# Editing a minibinder against a Sporosarcina helix-turn-helix protein

The target is a helix-turn-helix type 11 domain-containing protein from an unclassified Sporosarcina.

Target sequence: MTHYLTKHARFTNQIELHAAVHEHIDMHWRAINKTDRTVLELLHSCSVDYLAAHISHQEMQKKLKMSNSTVRRTLRKLEKLRIIQRIPFVKPELSGLGANIYVILPVAV

Starting minibinder sequence: SEEDLKEIPELEKKARKQQKKLRKLGKKLERSQKRGDEEEDPKIYKEAEKELRKYIRTLRRLRRMLEKVEEEN

Here is the predicted structure of the unmutated complex.
Amino acid sequence: MTHYLTKHARFTNQIELHAAVHEHIDMHWRAINKTDRTVLELLHSCSVDYLAAHISHQEMQKKLKMSNSTVRRTLRKLEKLRIIQRIPFVKPELSGLGANIYVILPVAV
Amino acid sequence: SEEDLKEIPELEKKARKQQKKLRKLGKKLERSQKRGDEEEDPKIYKEAEKELRKYIRTLRRLRRMLEKVEEEN
Repeated sequence: MTHYLTKHARFTNQIELHAAVHEHIDMHWRAINKTDRTVLELLHSCSVDYLAAHISHQEMQKKLKMSNSTVRRTLRKLEKLRIIQRIPFVKPELSGLGANIYVILPVAV
Repeated sequence: SEEDLKEIPELEKKARKQQKKLRKLGKKLERSQKRGDEEEDPKIYKEAEKELRKYIRTLRRLRRMLEKVEEEN
């Protein structure tokens, strides 16, 4: 019963995932603006079932009503802050259509 | 102010207590999922959501207090 996203999960349950999202927002309160928070919250909602998200930039643009450049810039910022990790495309056809895998990380020590 | 400085440690203690409870609820959910107890899972989520709202409120208040202290310096 292991979904392909589950192997990338950094949490074992949705409760700790949800708490971590808010811990990141609190820790980075000076650095995180409303746009950053909105993108992170979308990734969180996409991560509820398997604790990792698989979503294209185009779908993020549509759901959030943001430009491609805004989505890309925000994702790079969240990666740099160690809030999320982009998983390199290794295989399957599922991510070949412009979709990326994003994992929300535990708060770093 | 001096009152703000005294409240910050209390809010930190409260946040740690709330975080512990959230961790315990997470472990409870893991055990329930291993058993396949699909009727218990929603109850655990509901309790966790209630505690998470408290935790978010505590973190928000703590941030406001820290910002206030910083501006007074």

All structures and binding effects described here are computed predictions, not measurements.

## 1. Arg23→Glu/Leu59→Phe

Arg23, on the binder's first helix, grazes the target's Glu16, and Leu59, on the second, grazes its Asp26. Does editing both cost affinity?

Yes, predicted affinity falls sharply, and the starting design remains the running best. The variant has no reliable bound position. Glutamate may repel target Glu16, or phenylalanine may be too bulky, but the two effects can't be separated.

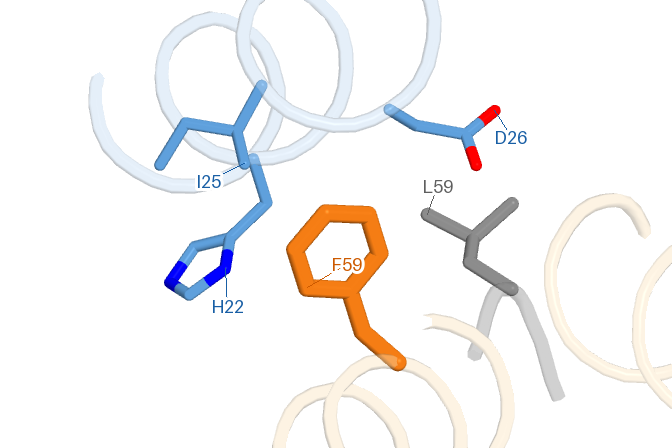
Leu59→Phe, with the old side chain in gray, the new one in orange, and target His22, Ile25 and Asp26 in blue. Only one of the repeated predictions is pictured each time, with dashes for its possible hydrogen bonds; the discussion ignores those that don't recur across predictions.

## 2. Glu30→Ala/Tyr55→Trp

Both binder residues combine packing with hydrogen bonding, Glu30 at target Thr12 and Asn13, and Tyr55 at target Glu23. Is the variant stronger, weaker or unchanged?

Predicted binding is about the same, so neither edit is kept. Those hydrogen bonds vanish and Ala30 makes only faint contact, but Trp55 spreads across target Ala19, His22 and Glu23. Binder Leu29 also picks up target Asn13, and binder Tyr45 picks up target Ile15. Extra packing may offset the lost bonds.

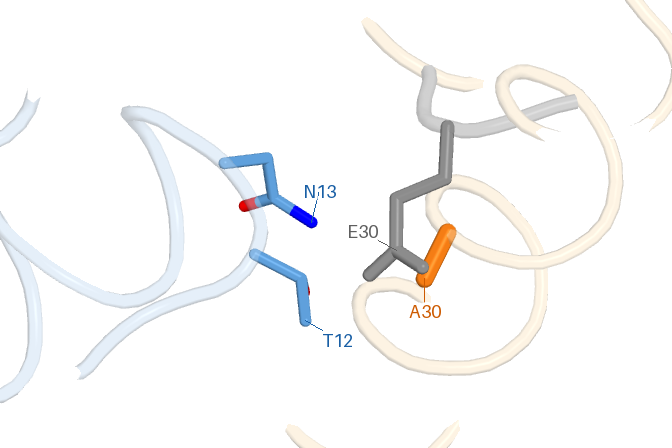
Glu30→Ala beside target Thr12 and Asn13.

## 3. Arg63→Met

On the binder's second helix, Arg63 rests against target Trp29. Methionine here: keep or toss?

Toss; predicted binding is far worse, with no convincing placement on the target. Methionine is long and flexible too, which suggests that arginine's flat, positively charged tip matters. Such a group suits both aromatic rings and acidic neighbors.

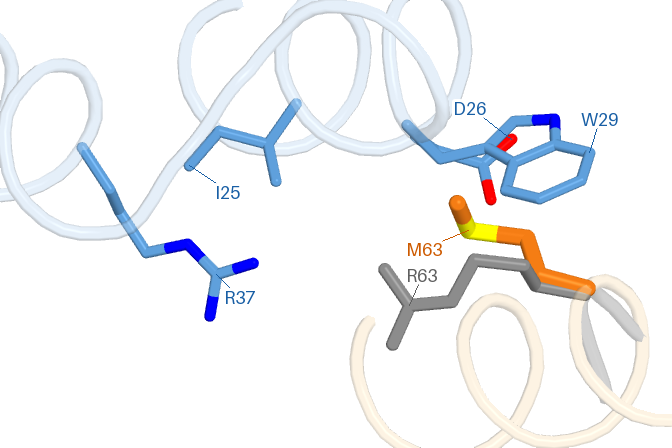
Arg63→Met, overlaid on the earlier design's pose, with target Ile25, Asp26, Trp29 and Arg37.

## 4. Gln18→Glu/Lys21→Glu

Gln18 and Lys21 sit on the binder's first helix, neither in regular contact with the target. What do two glutamates do to binding strength?

Predicted strength rises greatly, making this the running best. Neither glutamate engages the target, though binder Gln33 gains a hydrogen bond to target Gln14. The contacts don't explain so large a gain. Perhaps the acids stabilize a stretch of helix crowded with lysines and arginines, but neither edit can claim the credit alone.

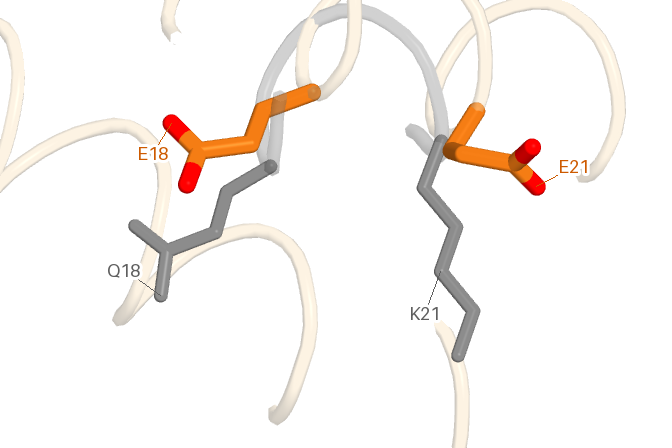
Gln18→Glu/Lys21→Glu, with no target residue near enough to draw.

## 5. Leu22→Gln

Leu22, on the binder's first helix, lightly brushes target Ile15 and Ala19. If only this residue changes, how does affinity compare?

It is predicted to be much lower, so leucine stays. Glutamine makes the same light contacts, leaving no lost interaction to blame. A polar amide probably pays a price for shedding water beside two nonpolar side chains.

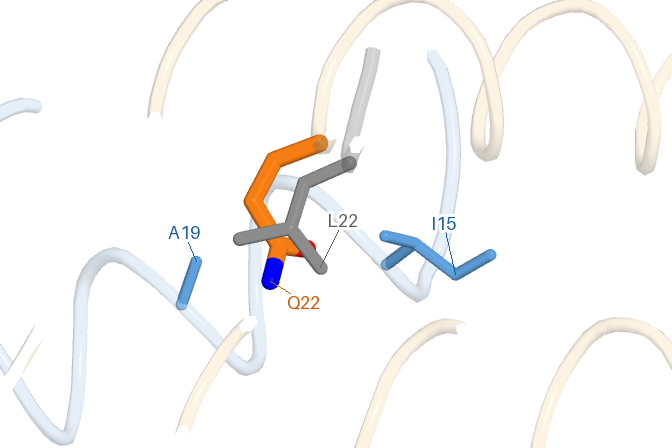
Leu22→Gln near target Ile15 and Ala19.

## 6. Ile56→Val/Arg64→Tyr

On the binder's second helix, Ile56 leans on target His22, while Arg64 has no lasting target partner. Do these edits make the association less stable?

Yes, the modelled association is far less stable, and the pair is dropped. No dependable bound structure emerges. Valine removes a methyl group at the interface and tyrosine replaces a charge with a ring, but this variant can't show which matters.

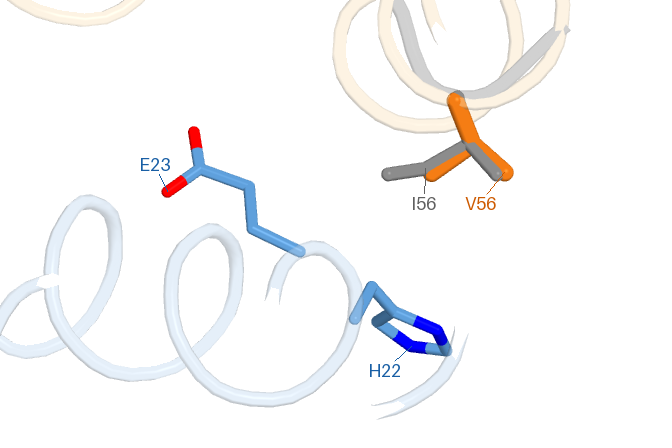
Ile56→Val, overlaid on the earlier design's pose, with target His22 and Glu23.

## 7. Met65→Leu

Met65 lies toward the end of the binder's second helix, without consistent target contact. Does the leucine variant lose affinity?

No, it gains predicted affinity and becomes the running best. Leu65 doesn't engage the target either, so the contacts offer no explanation. Leucine favors helices and is less flexible than methionine, and it may firm up the binder's own fold.

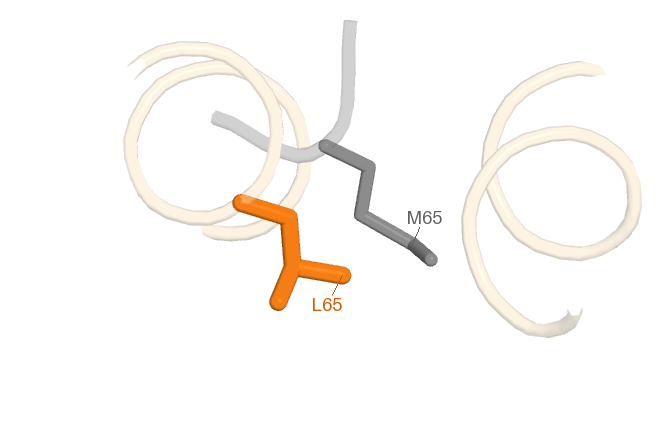
Met65→Leu, with no target residue close enough to show.

## 8. Tyr45→Leu/Ile56→Val

Along the binder's second helix, Tyr45 sits against target Gln14 and Ile56 against target His22. With both made smaller, is binding stronger, weaker or unchanged?

Stronger, by prediction, and both edits join the running best. Leu45 reaches target Ile15 as well as Gln14, and Val56 still meets His22. Binder Lys27 gains a hydrogen bond to target Thr12, while binder Gln33 loses its bond to Gln14.

Leucine plausibly suits the nonpolar Ile15, though neither edit is isolated. Since valine is tolerated here, Arg64→Tyr becomes the likelier problem in variant 6.

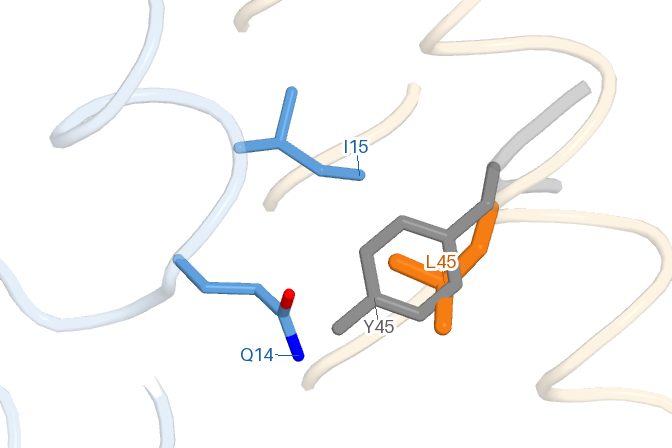
Tyr45→Leu beside target Gln14 and Ile15.

## 9. Glu30→Leu/Arg63→Glu

Binder Glu30 hydrogen bonds to the target's loop residues Thr12 and Asn13, close to its like-charged Glu16. Binder Arg63 now forms a salt bridge with target Asp26 besides touching Trp29. Keep or toss this pair of edits?

Toss; computed binding is much worse, and the binder's placement becomes uncertain. Reversing the charge next to Asp26 probably turns attraction into repulsion. Leucine's side chain also can't bond to the loop, which may add to the loss.

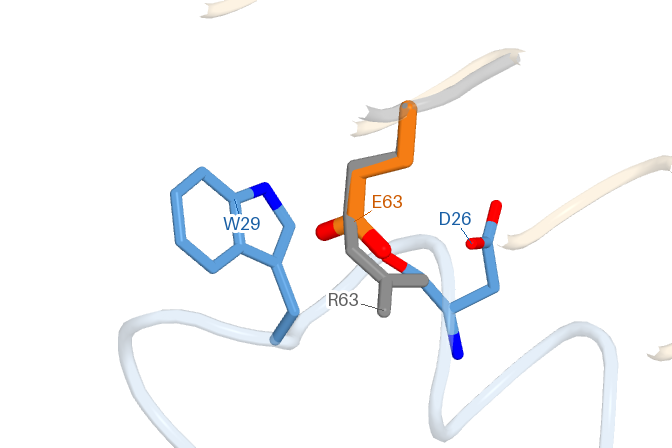
Arg63→Glu, overlaid on the earlier design's pose, with target Asp26 and Trp29.

## 10. Leu25→Phe/Tyr55→Arg

Leu25, on the binder's first helix, just reaches target Ile15, while binder Tyr55 hydrogen bonds to target Glu23. How do these edits affect binding strength?

Predicted strength drops steeply, and both are discarded. Arginine could in principle pair with Glu23, yet no credible complex appears. Losing the aromatic ring at position 55 may be responsible, as may crowding from Phe25.

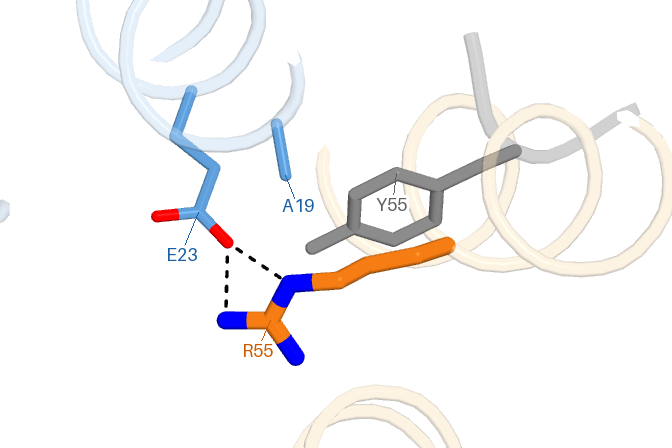
Tyr55→Arg with target Ala19 and Glu23.

## 11. Leu52→Val/Arg63→Lys

Leu52, midway along the binder's second helix, nestles among target His18, Ala19 and His22. Binder Arg63 holds target Asp26 and Trp29. How would a version with these two conservative edits compare?

Its expected affinity is far lower, so the running best stands. There is no trustworthy structure to inspect. Valine may be too short to fill leucine's space, and lysine keeps arginine's charge without its flat tip.

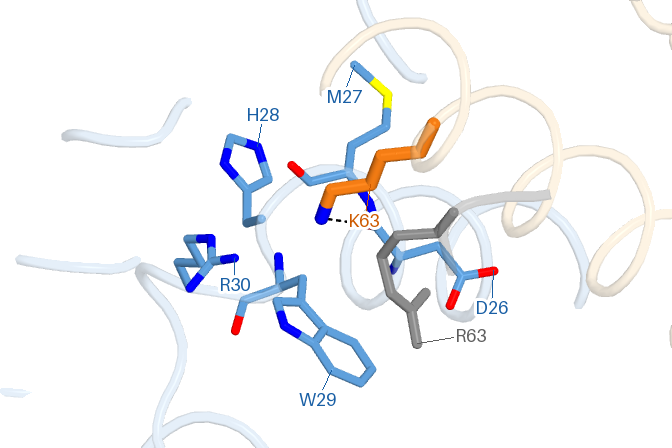
Arg63→Lys with the target's stretch from Asp26 to Arg30.

## 12. Leu5→Ile/Arg63→Lys

Binder Arg63, the partner of target Asp26 and Trp29, now changes alongside Leu5, a first-helix residue with no regular target contact. Is the association less stable?

Yes, it is predicted to be far less stable, with no clear binding arrangement, and neither edit survives. Two poor variants sharing Arg63→Lys suggest that positive charge alone is insufficient, although each carries a second edit.

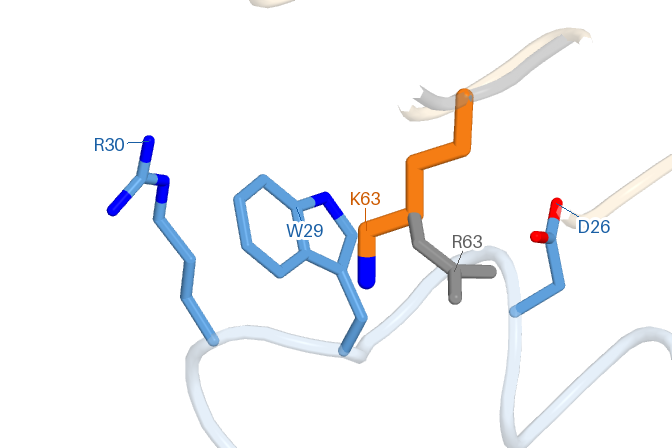
Arg63→Lys, overlaid on the earlier design's pose, with target Asp26, Trp29 and Arg30.

## 13. Glu67→Gln

Near the end of the binder's second helix, Glu67 lies against target Trp29 and forms a salt bridge with target Arg30. Does removing its charge cost affinity?

No, predicted affinity is roughly preserved, and the running best is unchanged. Gln67 still touches Trp29, and binder Glu70 takes up a salt bridge with Arg30, which may compensate.

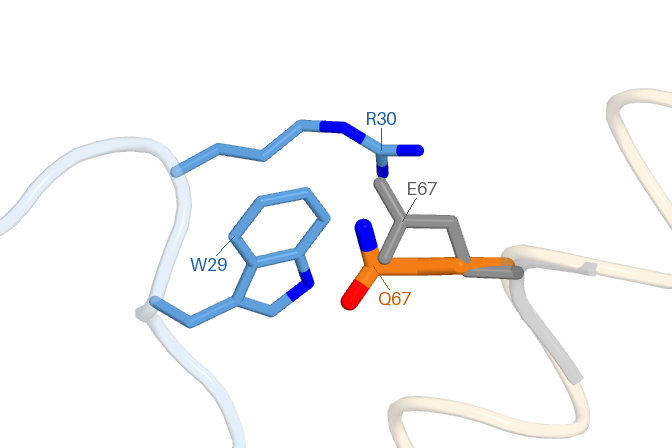
Glu67→Gln beside target Trp29 and Arg30.

## 14. Glu67→Lys

This edit reverses the charge of binder Glu67 next to target Trp29 and Arg30. Which bin does it belong in: stronger, weaker or no change?

Essentially no change is predicted, so glutamate stays. Lys67 keeps the contact with Trp29 and gives up the salt bridge, with no replacement appearing. That bridge therefore seems to contribute little.

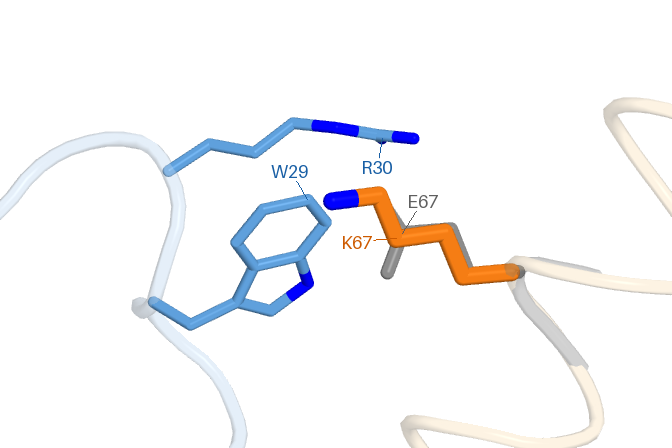
Glu67→Lys beside target Trp29 and Arg30.

## 15. Tyr55→Glu

Binder Tyr55 presses against target Glu23 and hydrogen bonds to it. Is glutamate here an edit to keep or toss?

Toss; predicted binding worsens greatly, and the binder has no well-defined place on the target. The edit removes an aromatic surface and would point one acid at another, both likely costs.

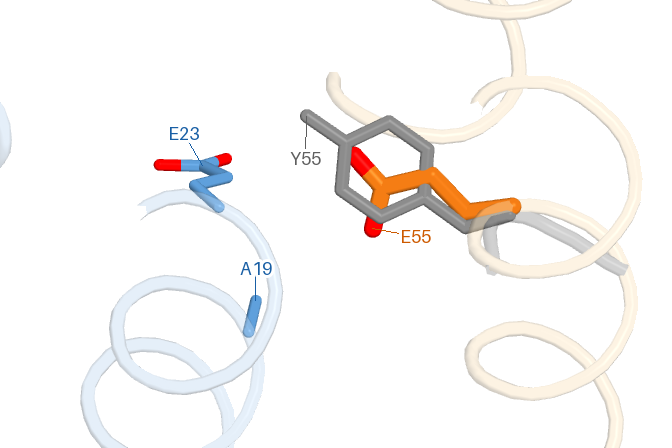
Tyr55→Glu, overlaid on the earlier design's pose, with target Ala19 and Glu23.

## 16. Gln19→Asn

From the binder's first helix, Gln19 also hydrogen bonds to target Glu23. What does shortening it by one carbon do to binding strength?

Computed strength decreases sharply, so glutamine stays. The resulting complex is too uncertain to read. Since asparagine carries the same amide, the likely problem is its shorter reach or its poorer fit in a helix.

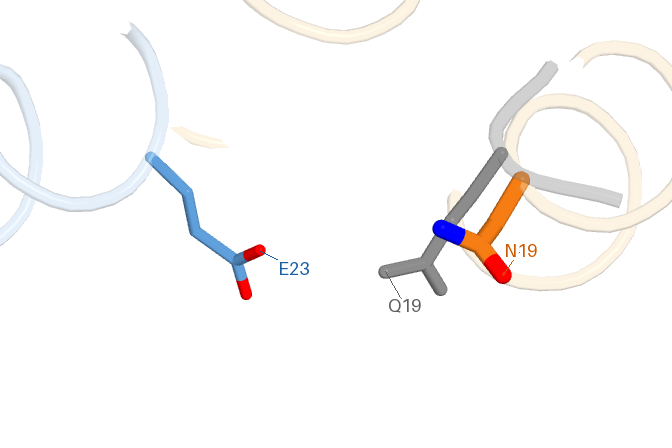
Gln19→Asn with target Glu23.

## 17. Lys27→Phe/Glu67→Met

Lys27, on the binder's first helix, hydrogen bonds to target Thr12, while binder Glu67 meets target Trp29 and Arg30. With both made nonpolar, how does affinity compare?

Modelled affinity is much lower, and the pair is set aside. Phe27 loses the hydrogen bond and only skims target Asn13, Met67 retains just Trp29, and binder Arg23 stops packing against target Glu16. Because position 67 has already tolerated losing its salt bridge, Lys27→Phe is the likelier cause.

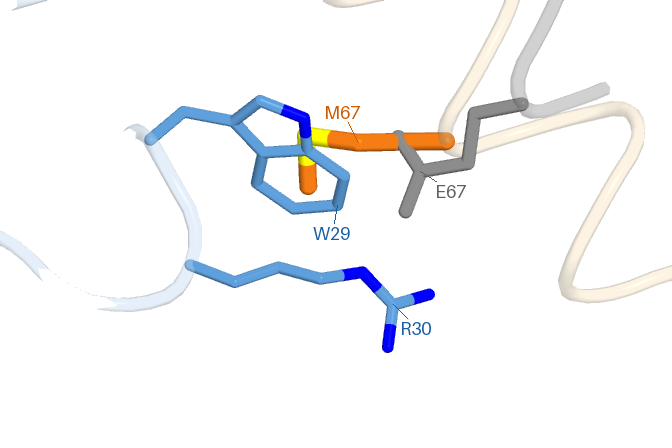
Glu67→Met beside target Trp29 and Arg30.

## 18. Leu29→Asn/Leu45→Ala

Leu29 and Leu45, one from each binder helix, converge on target Ile15, with Leu45 also touching target Gln14. Does replacing them destabilize the association?

Yes, predicted stability falls a long way, and both leucines stay. No bound arrangement can be assigned with confidence. Making one side chain polar and the other tiny probably strips away much of the nonpolar cover around Ile15.

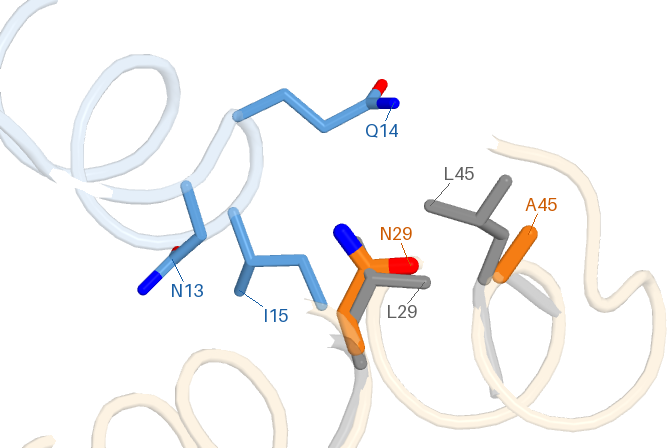
Leu29→Asn/Leu45→Ala, overlaid on the earlier design's pose, with target Asn13, Gln14 and Ile15.

## 19. Glu30→Ile/Tyr55→Phe

Binder Glu30 hydrogen bonds to target Thr12 and Asn13, and binder Tyr55 to target Glu23. Does a variant without these polar groups lose affinity?

Yes, the predicted loss is large, and the edits are dropped. Ile30 sits against target Asn13 and Phe55 against target Ala19, without hydrogen bonds. Binder Lys27 also loses its bond to target Thr12, and binder Glu67 its bridge to target Arg30. Variant 2 tolerates losing the bonds at positions 30 and 55, perhaps because tryptophan supplies broader packing than phenylalanine can.

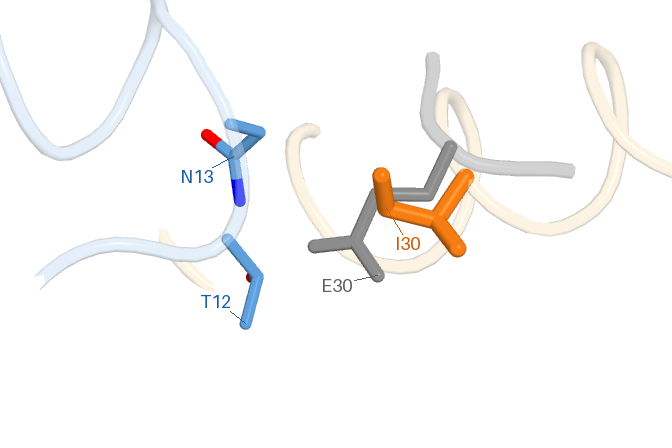
Glu30→Ile beside target Thr12 and Asn13.

## What this target wants from a binder

The overall best is variant 8, which carries Gln18→Glu/Lys21→Glu/Tyr45→Leu/Ile56→Val/Met65→Leu. It is predicted to bind far better than the starting design, with a confidently modelled interface.

Its sequence: SEEDLKEIPELEKKARKEQKELRKLGKKLERSQKRGDEEEDPKILKEAEKELRKYVRTLRRLRRLLEKVEEEN

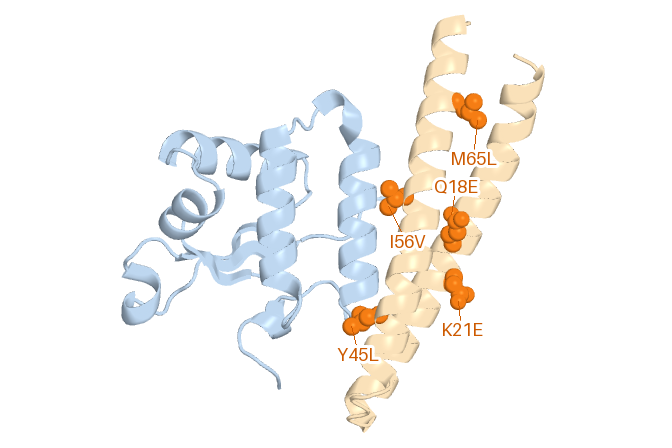
The whole final complex, with the target in pale blue, the binder in pale orange and side chains that differ from the start as orange spheres.

The predictions favor a nonpolar center. Binder Leu22, Leu29, Leu45 and Ala48 surround target Ile15. Binder Leu52 covers target His18, Ala19 and His22, with binder Val56 also against His22. Even a lightly touching leucine can matter, as Leu22→Gln suggests.

Around that center, they favor polar side chains of a particular reach and shape. Target Glu23 is best served by glutamine at binder position 19 and tyrosine, or possibly tryptophan, at 55. Target Asp26 and Trp29 favor arginine at binder position 63. Binder Lys27 and Glu30 hydrogen bond to the target's loop, though the evidence for them comes only from paired edits, and Ala30 is tolerated alongside Trp55. Binder position 67 is permissive, accepting glutamate, glutamine or lysine against target Trp29.

Away from the contacts, the predictions favor the binder's Glu18 and Glu21 pair and its Leu65, possibly for the sake of its own fold. They argue against polar side chains around target Ile15, a shorter amide at binder position 19, an acid facing target Glu23, and giving up the binder's Arg63.